The target is a putative acetyltransferase from an unclassified Bradyrhizobium, possibly a single domain of the protein.

Target sequence: MQLPIRIALDNPLDPQVRQMIAESDEYYAALYPAESNHLFDPVSLCAPNISFYAARRGNALIGFGAVVAIGGYGEIKRMFVDPKARGEGVGRQLLEEIERRAMVLGLPVLRLETGVRQPEAISLYRKHGFQEIAPFGNYKSDPLSIFMEKKLPMQLAN

Starting minibinder: SEREREREREIMLENREHLLIQLKLHEDNEEAKELKKEIEKDSKEMLETGSIEAFKEFAKKAKEFNKKAMKLYEEKMKKLQ

Here is the predicted structure of the unmutated complex.
Amino acid sequence: MQLPIRIALDNPLDPQVRQMIAESDEYYAALYPAESNHLFDPVSLCAPNISFYAARRGNALIGFGAVVAIGGYGEIKRMFVDPKARGEGVGRQLLEEIERRAMVLGLPVLRLETGVRQPEAISLYRKHGFQEIAPFGNYKSDPLSIFMEKKLPMQLAN
Amino acid sequence: SEREREREREIMLENREHLLIQLKLHEDNEEAKELKKEIEKDSKEMLETGSIEAFKEFAKKAKEFNKKAMKLYEEKMKKLQ
């Protein structure tokens, strides 16, 4: 019997979380050159405009993701699912929670950058209504990067 | 509806938790300790009663709490440079 996936705000400085962030850094470093990686370190993830979520089964950390509130939009950052937990809906549940958080924060749009070598992530975002856009913010065009956005409904509870 | 009220309560409880997590970066900072005490004090009625009025009152203060947390974070990042 498998424990349910629980998505909740978590501390990026927790030792278990720091370890998996480091593992994700190694994973992305093996896939993309440094100039194409746009990684946030654990201290930067503690910024007050960032909401960091962990996915767990019981005490086992199996993924994480964050939303960064920027003037006019939210940016999804640090999406990662433990390879051993892939195909179990972890990424979908993280994205759904991030979208809910973005609406709570009153963000009208979510944006993201993802690599072309992340086909499961690209498929997930498209299924959830994200569409490709030009680079945003300080991002530059990169053949290894895809930029996407989703407009969010207005938050009713202020 | 009762579901909508329950969702609003969960939202504000999550916002409170988010603020408290941010302050863990500053656990030895006196200003952060005072901010934590202020958040705990001003959210007390929200936690004890669960009333929508208490949640709305906390929501009004959350913007100021976030501003104070941002100032602490910015000060911390300057020290790490």

Every structure and outcome here is computed, not measured: effects on binding are read from modelled complexes and how well their interfaces score.

## Round 1: N66Q

The binder's N66, in helix 3, becomes glutamine, and the variant scores above the starting design. The side chain keeps its amide and grows by one carbon, but neither version makes a consistent contact with the target, so the interface offers no explanation. Glutamine generally suits a helix better than asparagine does, which may be the reason. N66Q is kept, and this variant becomes the working design.

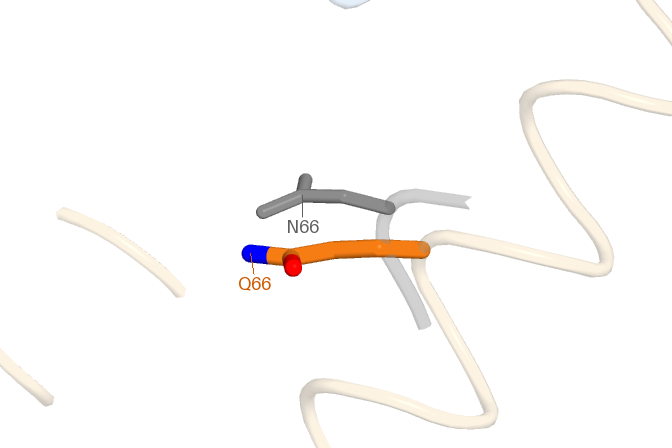
N66Q, with no target residue near enough to draw; close-ups show the old side chain in gray, the new one in orange and target residues in blue. Throughout, dashed lines are the polar contacts of just the one model drawn; the description keeps to bonds found in a majority of the models.

## Round 2: E17V and Q22F

Two mutations in the binder's helix 1, E17V and Q22F, together rank far lower than the working design. Beforehand, E17 rests against the target's L9 and Q22 against its P48. Afterward, the prediction cannot place the binder with any confidence, so there are no new contacts to read. Both mutations trade a flexible polar side chain for a hydrophobic one, and this round cannot divide the blame between them. Neither is kept.

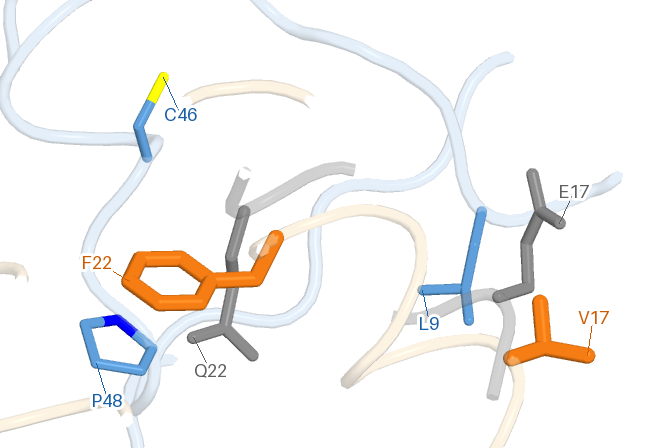
E17V and Q22F, shown with the target's L9, C46 and P48.

## Round 3: K24G

K24G, also in helix 1, is predicted to be very harmful. The lysine lies against the target's N11, and with glycine in its place the binder has no reliable modelled position on the target. Glycine removes the side chain and also makes the backbone more flexible. The damage may therefore come from loosening the helix that carries much of the interface, as well as from the lost contact. K24 stays.

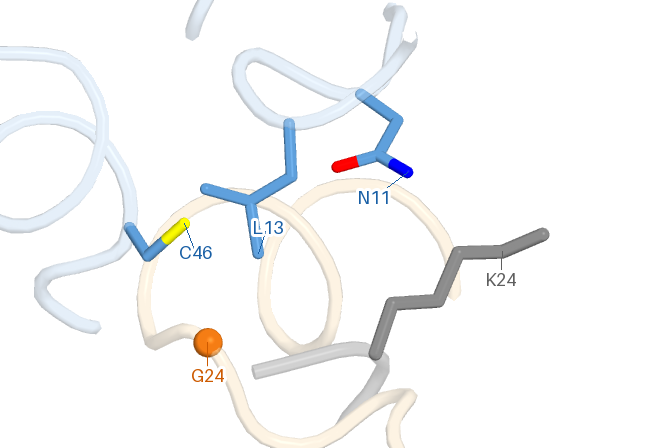
K24G laid onto the earlier design's pose, with the target's N11, L13 and C46.

## Round 4: N15D

With N15D in helix 1, the design ranks higher. The asparagine forms a hydrogen bond to R101, on a helix of the target, and the aspartate turns that link into a salt bridge. The two side chains are almost the same shape, so the mutation adds a negative charge beside a positive one without needing more room. That match of charges is the likely source of the gain. D15 joins the working design.

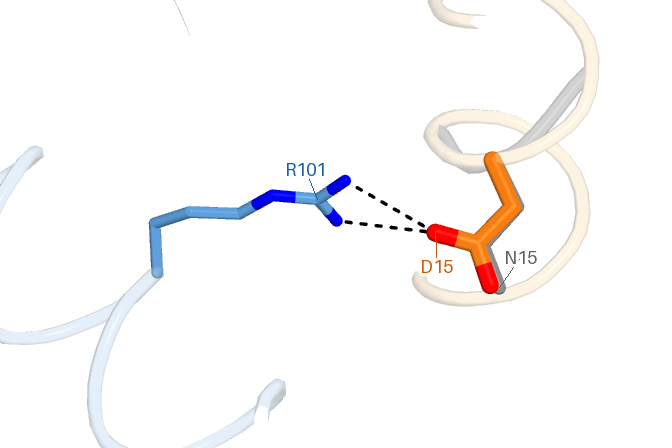
N15D, shown with the target's R101.

## Round 5: E17K and A69L

E17K in helix 1 and A69L in helix 3 give a variant that is superior by the score. In the current model E17 has no dependable contact, whereas K17 lies along the target's L9 and donates a hydrogen bond to its backbone. Lysine suits both jobs, with a greasy stem to meet the leucine and an amino group at the tip. L69 only grazes the target's P48, as the alanine did.

Other parts of helix 3 engage too. The binder's Q66 gains a hydrogen bond to the backbone of the target's P48, while its M70 and M77 meet the target's N49 and V43, respectively. Since the mutations arrive together, neither can take the credit alone. Both are carried forward.

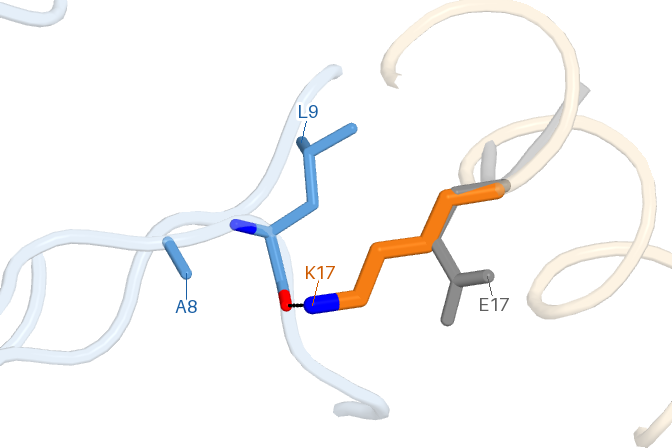
E17K, shown with the target's A8 and L9.

## Round 6: Y73F

Y73F, in the binder's helix 3, scores level with the working design. The tyrosine covers the target loop around C46, A47 and P48, and phenylalanine covers the same residues. The two differ only by a hydroxyl group, so the ring appears to be doing the work. With nothing gained, the working design keeps Y73.

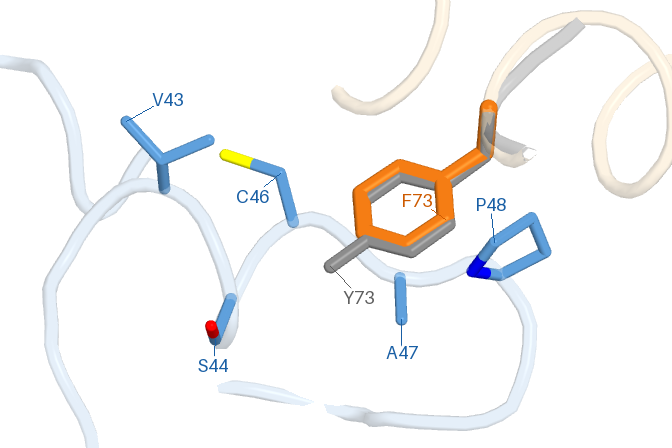
Y73F, shown with the target's V43, S44, C46, A47 and P48.

## Round 7: Q66N

Returning the binder's position 66 to asparagine, Q66N, ranks lower. By now the glutamine is hydrogen bonded to the backbone of the target's P48, and the shorter asparagine makes no lasting contact. The binder's M70 and M77 also lose touch with the target's N49 and V43, and its H18 loses a hydrogen bond to the target's R101. A new contact between binder K24 and target N11 does not make up the difference.

Glutamine has now outscored asparagine in two backgrounds. Its reach may matter here, although the gain in round 1 came without that hydrogen bond, so helix preference could contribute in both. Q66 stays.

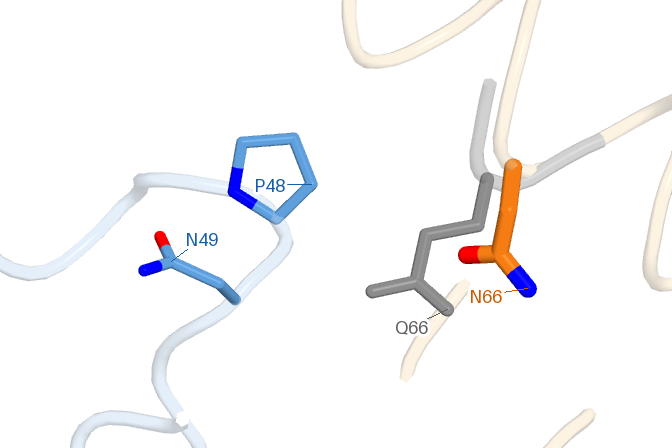
Q66N, shown with the target's P48 and N49.

## Round 8: Q22F

On its own, Q22F in helix 1 scores far below the working design. The glutamine sits against the target's P48, while the phenylalanine spreads over C46 and A47 as well. Meanwhile, the hydrogen bond from binder H18 to target R101 disappears.

Touching more of the target is no guarantee of a better score. The binder's Y73 already covers this stretch of loop, and a second ring may crowd it or shift the helix. The result also suggests that Q22F could account for round 2, though it does not clear E17V. The glutamine is retained.

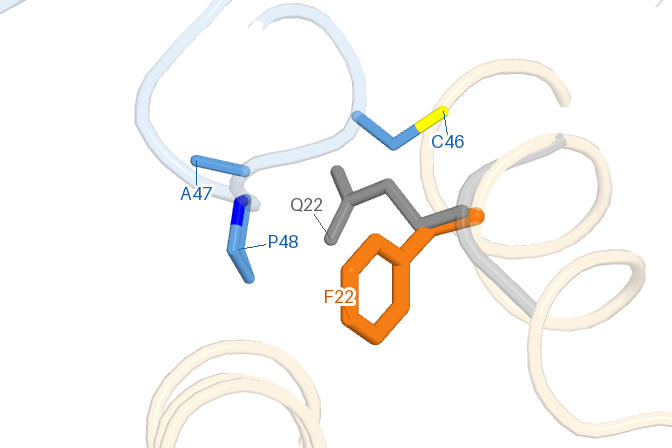
Q22F, shown with the target's C46, A47 and P48.

## Round 9: I11L

I11L, early in helix 1, is predicted to be harmless, though no help either. Isoleucine and leucine both lean on the target's R100, whose long stem offers a nonpolar surface despite its charged tip. The two are equal in size and differ in where they branch, a detail this spot seems not to register. The working design keeps I11.

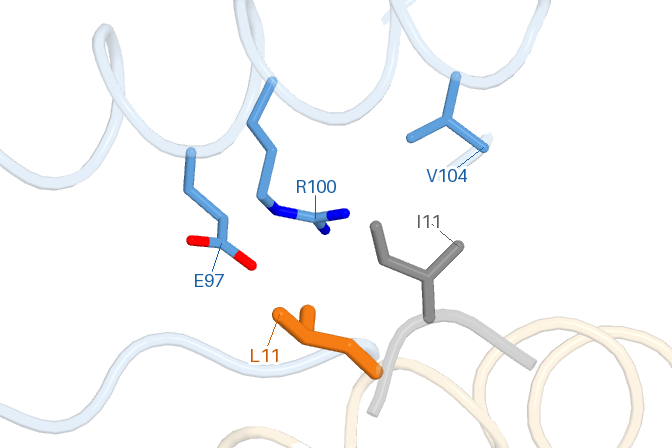
I11L, shown with the target's E97, R100 and V104.

## Round 10: K24E and Y73F

Pairing K24E in helix 1 with Y73F in helix 3 leaves the score about where it was. K24 only brushes the target's N11 in the current model, and E24 forms a hydrogen bond to it. F73 retains the tyrosine's contacts with the target's C46, A47 and P48 and also reaches S44.

Since Y73F alone made no difference, the charge reversal at position 24 is probably neutral too. Set beside round 3, this suggests that the position needs a helix-friendly residue more than it needs a positive charge. Neither mutation is adopted.

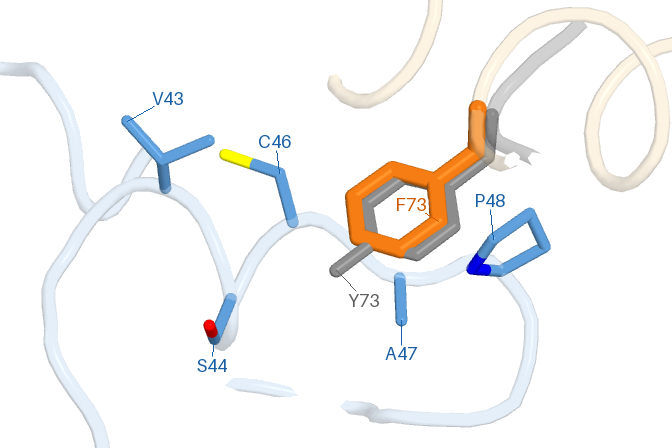
Y73F, shown with the target's V43, S44, C46, A47 and P48.

## Round 11: I21V

The helix 1 mutation I21V is far inferior by the score. Isoleucine nestles against the target's L9, D10 and N11, while valine, just one carbon smaller, manages only a glancing contact with D10. The binder's K17 and H18 also lose their hydrogen bonds to the target's L9 backbone and R101, respectively.

There are some gains, as binder H18 meets target S51 and binder Q22 bonds to the backbone of target C46, but they do not rescue the score. The likely reading is that isoleucine's full length seats the helix against this part of the target. I21 stays.

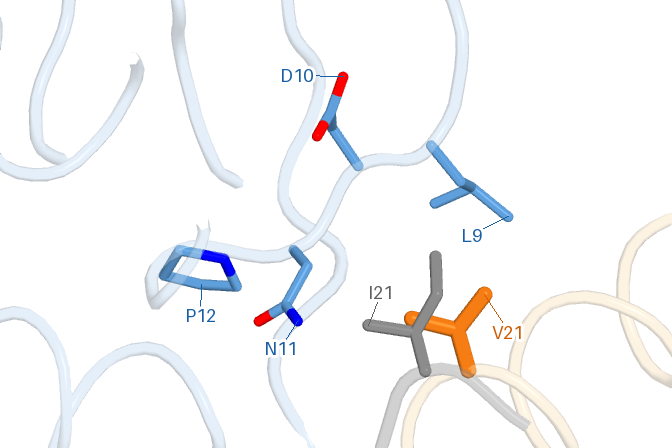
I21V, shown with the target's L9, D10, N11 and P12.

## Round 12: Y73H

Y73H in helix 3 ranks much lower than the working design. Histidine still touches the target's A47 and P48 but no longer reaches C46. Further along the helix, M77 comes away from the target's V43, and the binder's H18 loses its hydrogen bond to the target's R101.

Histidine is aromatic, but its ring is smaller and more polar. Given that phenylalanine is tolerated here, this largely nonpolar patch seems to call for a larger, more hydrophobic ring. The tyrosine remains.

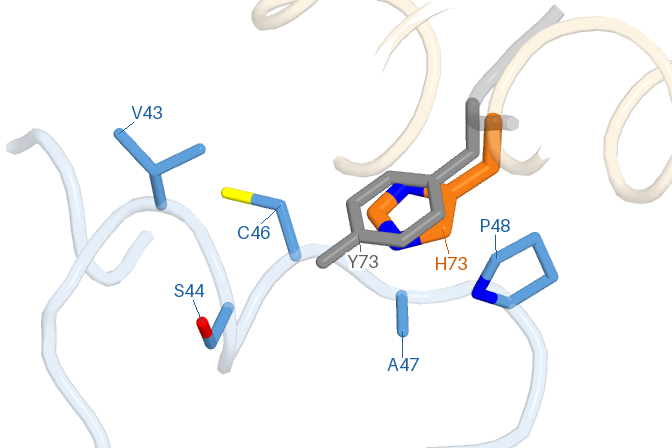
Y73H, shown with the target's V43, S44, C46, A47 and P48.

## Round 13: E14Y

Replacing the binder's E14 with tyrosine, E14Y, is predicted to be strongly harmful. This helix 1 glutamate forms salt bridges with the target's R100 and R101, accepts a hydrogen bond from its Y53 and rests against its L9. Tyrosine preserves only the L9 contact. The binder's M70 and M77 also let go of the target's N49 and V43, though its H18 picks up target S51 and its Q22 bonds to the target's P48 backbone.

The mutation does remove a negative charge from near the target's E97, but any relief from repulsion appears small beside the loss of the arginine pairing. E14 is kept.

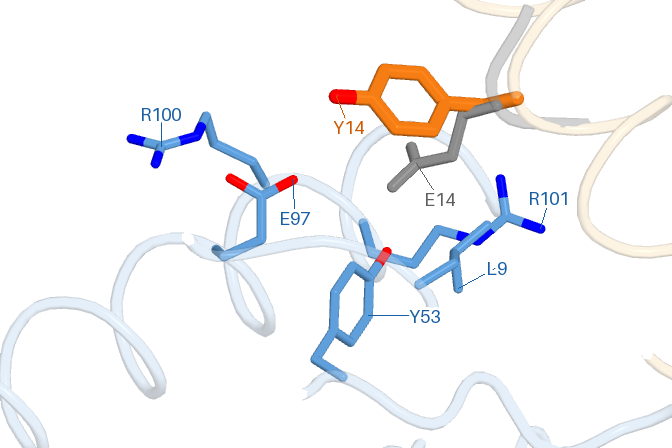
E14Y, shown with the target's L9, Y53, E97, R100 and R101.

## Round 14: M70I

M70I in helix 3 ranks about even with the working design. Methionine touches the target's P48 and N49, and the shorter, branched isoleucine touches only P48, which seems to be enough. Elsewhere, binder K24 settles against target N11, and binder H18 loses its hydrogen bond to target R101. That bond also vanished in several low-scoring variants, but its loss at no net cost here warns against blaming it alone. M70 stays in place.

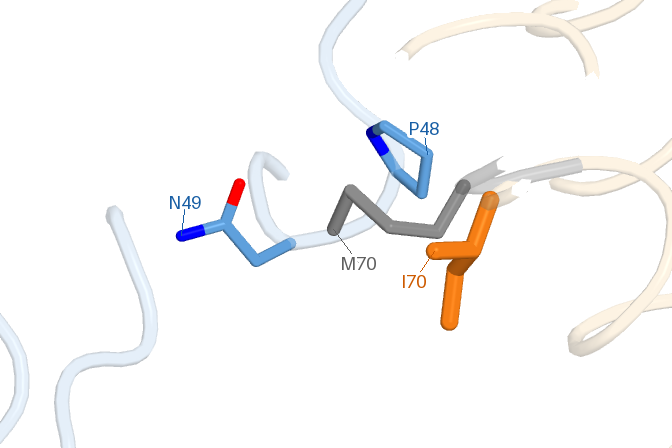
M70I, shown with the target's P48 and N49.

## Round 15: E38Q

E38Q, in the binder's helix 2, is predicted to be helpful. Neither the glutamate nor the glutamine holds a contact with the target, so any effect is indirect. In the new model, the binder's H18 meets the target's S51, its Q22 hydrogen bonds to the target's P48 backbone, and its Q66 lies against that same proline. The binder's L25 loses contact with the target's L13. The fit has shifted, but the contacts do not show why removing this charge should shift it. Q38 enters the working design.

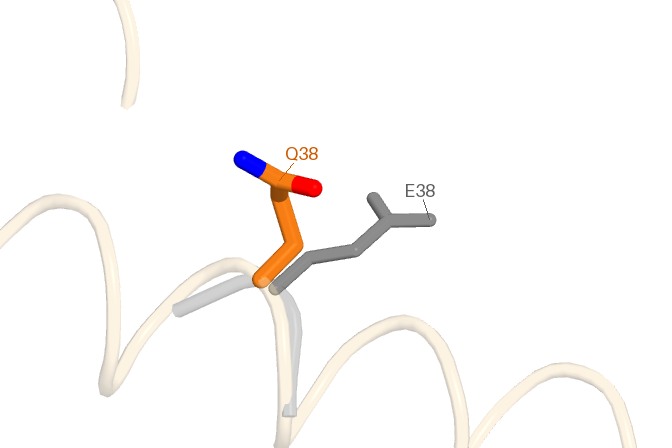
E38Q, with no target residue near enough to draw.

## Round 16: Y73F

In this updated background, Y73F again scores on a par with the working design. Phenylalanine matches the tyrosine's contacts with the target's C46, A47 and P48, while the binder's H18 slips away from the target's S51. As before, the hydroxyl seems dispensable, and removing it brings no advantage. Y73 is retained.

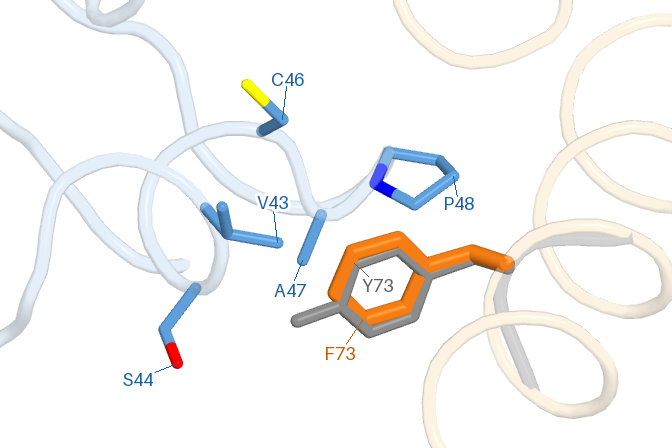
Y73F, shown with the target's V43, S44, C46, A47 and P48.

## The final design

The best design overall is the one from round 15, carrying N15D, E17K, E38Q, N66Q and A69L. It ranks far higher than the starting design, and its interface is predicted with confidence.

Final sequence: SEREREREREIMLEDRKHLLIQLKLHEDNEEAKELKKQIEKDSKEMLETGSIEAFKEFAKKAKEFQKKLMKLYEEKMKKLQ

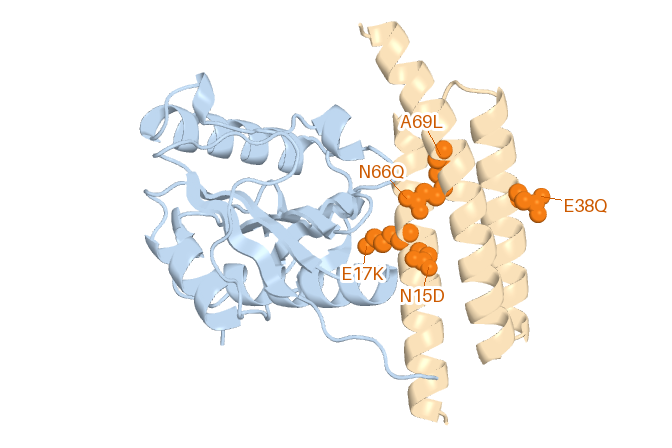
The whole final complex, with the target in pale blue, the binder in pale orange and the side chains that differ from the start as orange spheres.

## What the target wants

The predictions favor a binder whose helix 1 presents acidic side chains to the target's arginines: glutamate at position 14 for R100, R101 and nearby Y53, and aspartate at 15 for R101. Further along, a full-length isoleucine at 21 fits against the target's L9, D10 and N11. Lysine at 17 reaches the target's L9 backbone, though it was only tested alongside leucine at 69. The binder's H18 sits centrally, contacting the target's L9, I50, S51 and R101, but was never varied.

Around the target's P48, the models favor a large aromatic ring at binder position 73, either tyrosine or phenylalanine, and glutamines at 22 and 66 that can bond to the loop's backbone. There is more freedom at binder positions 11 and 70, which accept a similar hydrophobic residue, and at 24, which appears to take either charge. Glutamine at 38 is preferred for reasons the contacts leave open.

The changes to avoid, by these predictions, are trading the binder's acid at 14 for tyrosine, shortening its side chains at 21 or 66, putting phenylalanine at 22 or histidine at 73, and placing glycine in the helix at 24.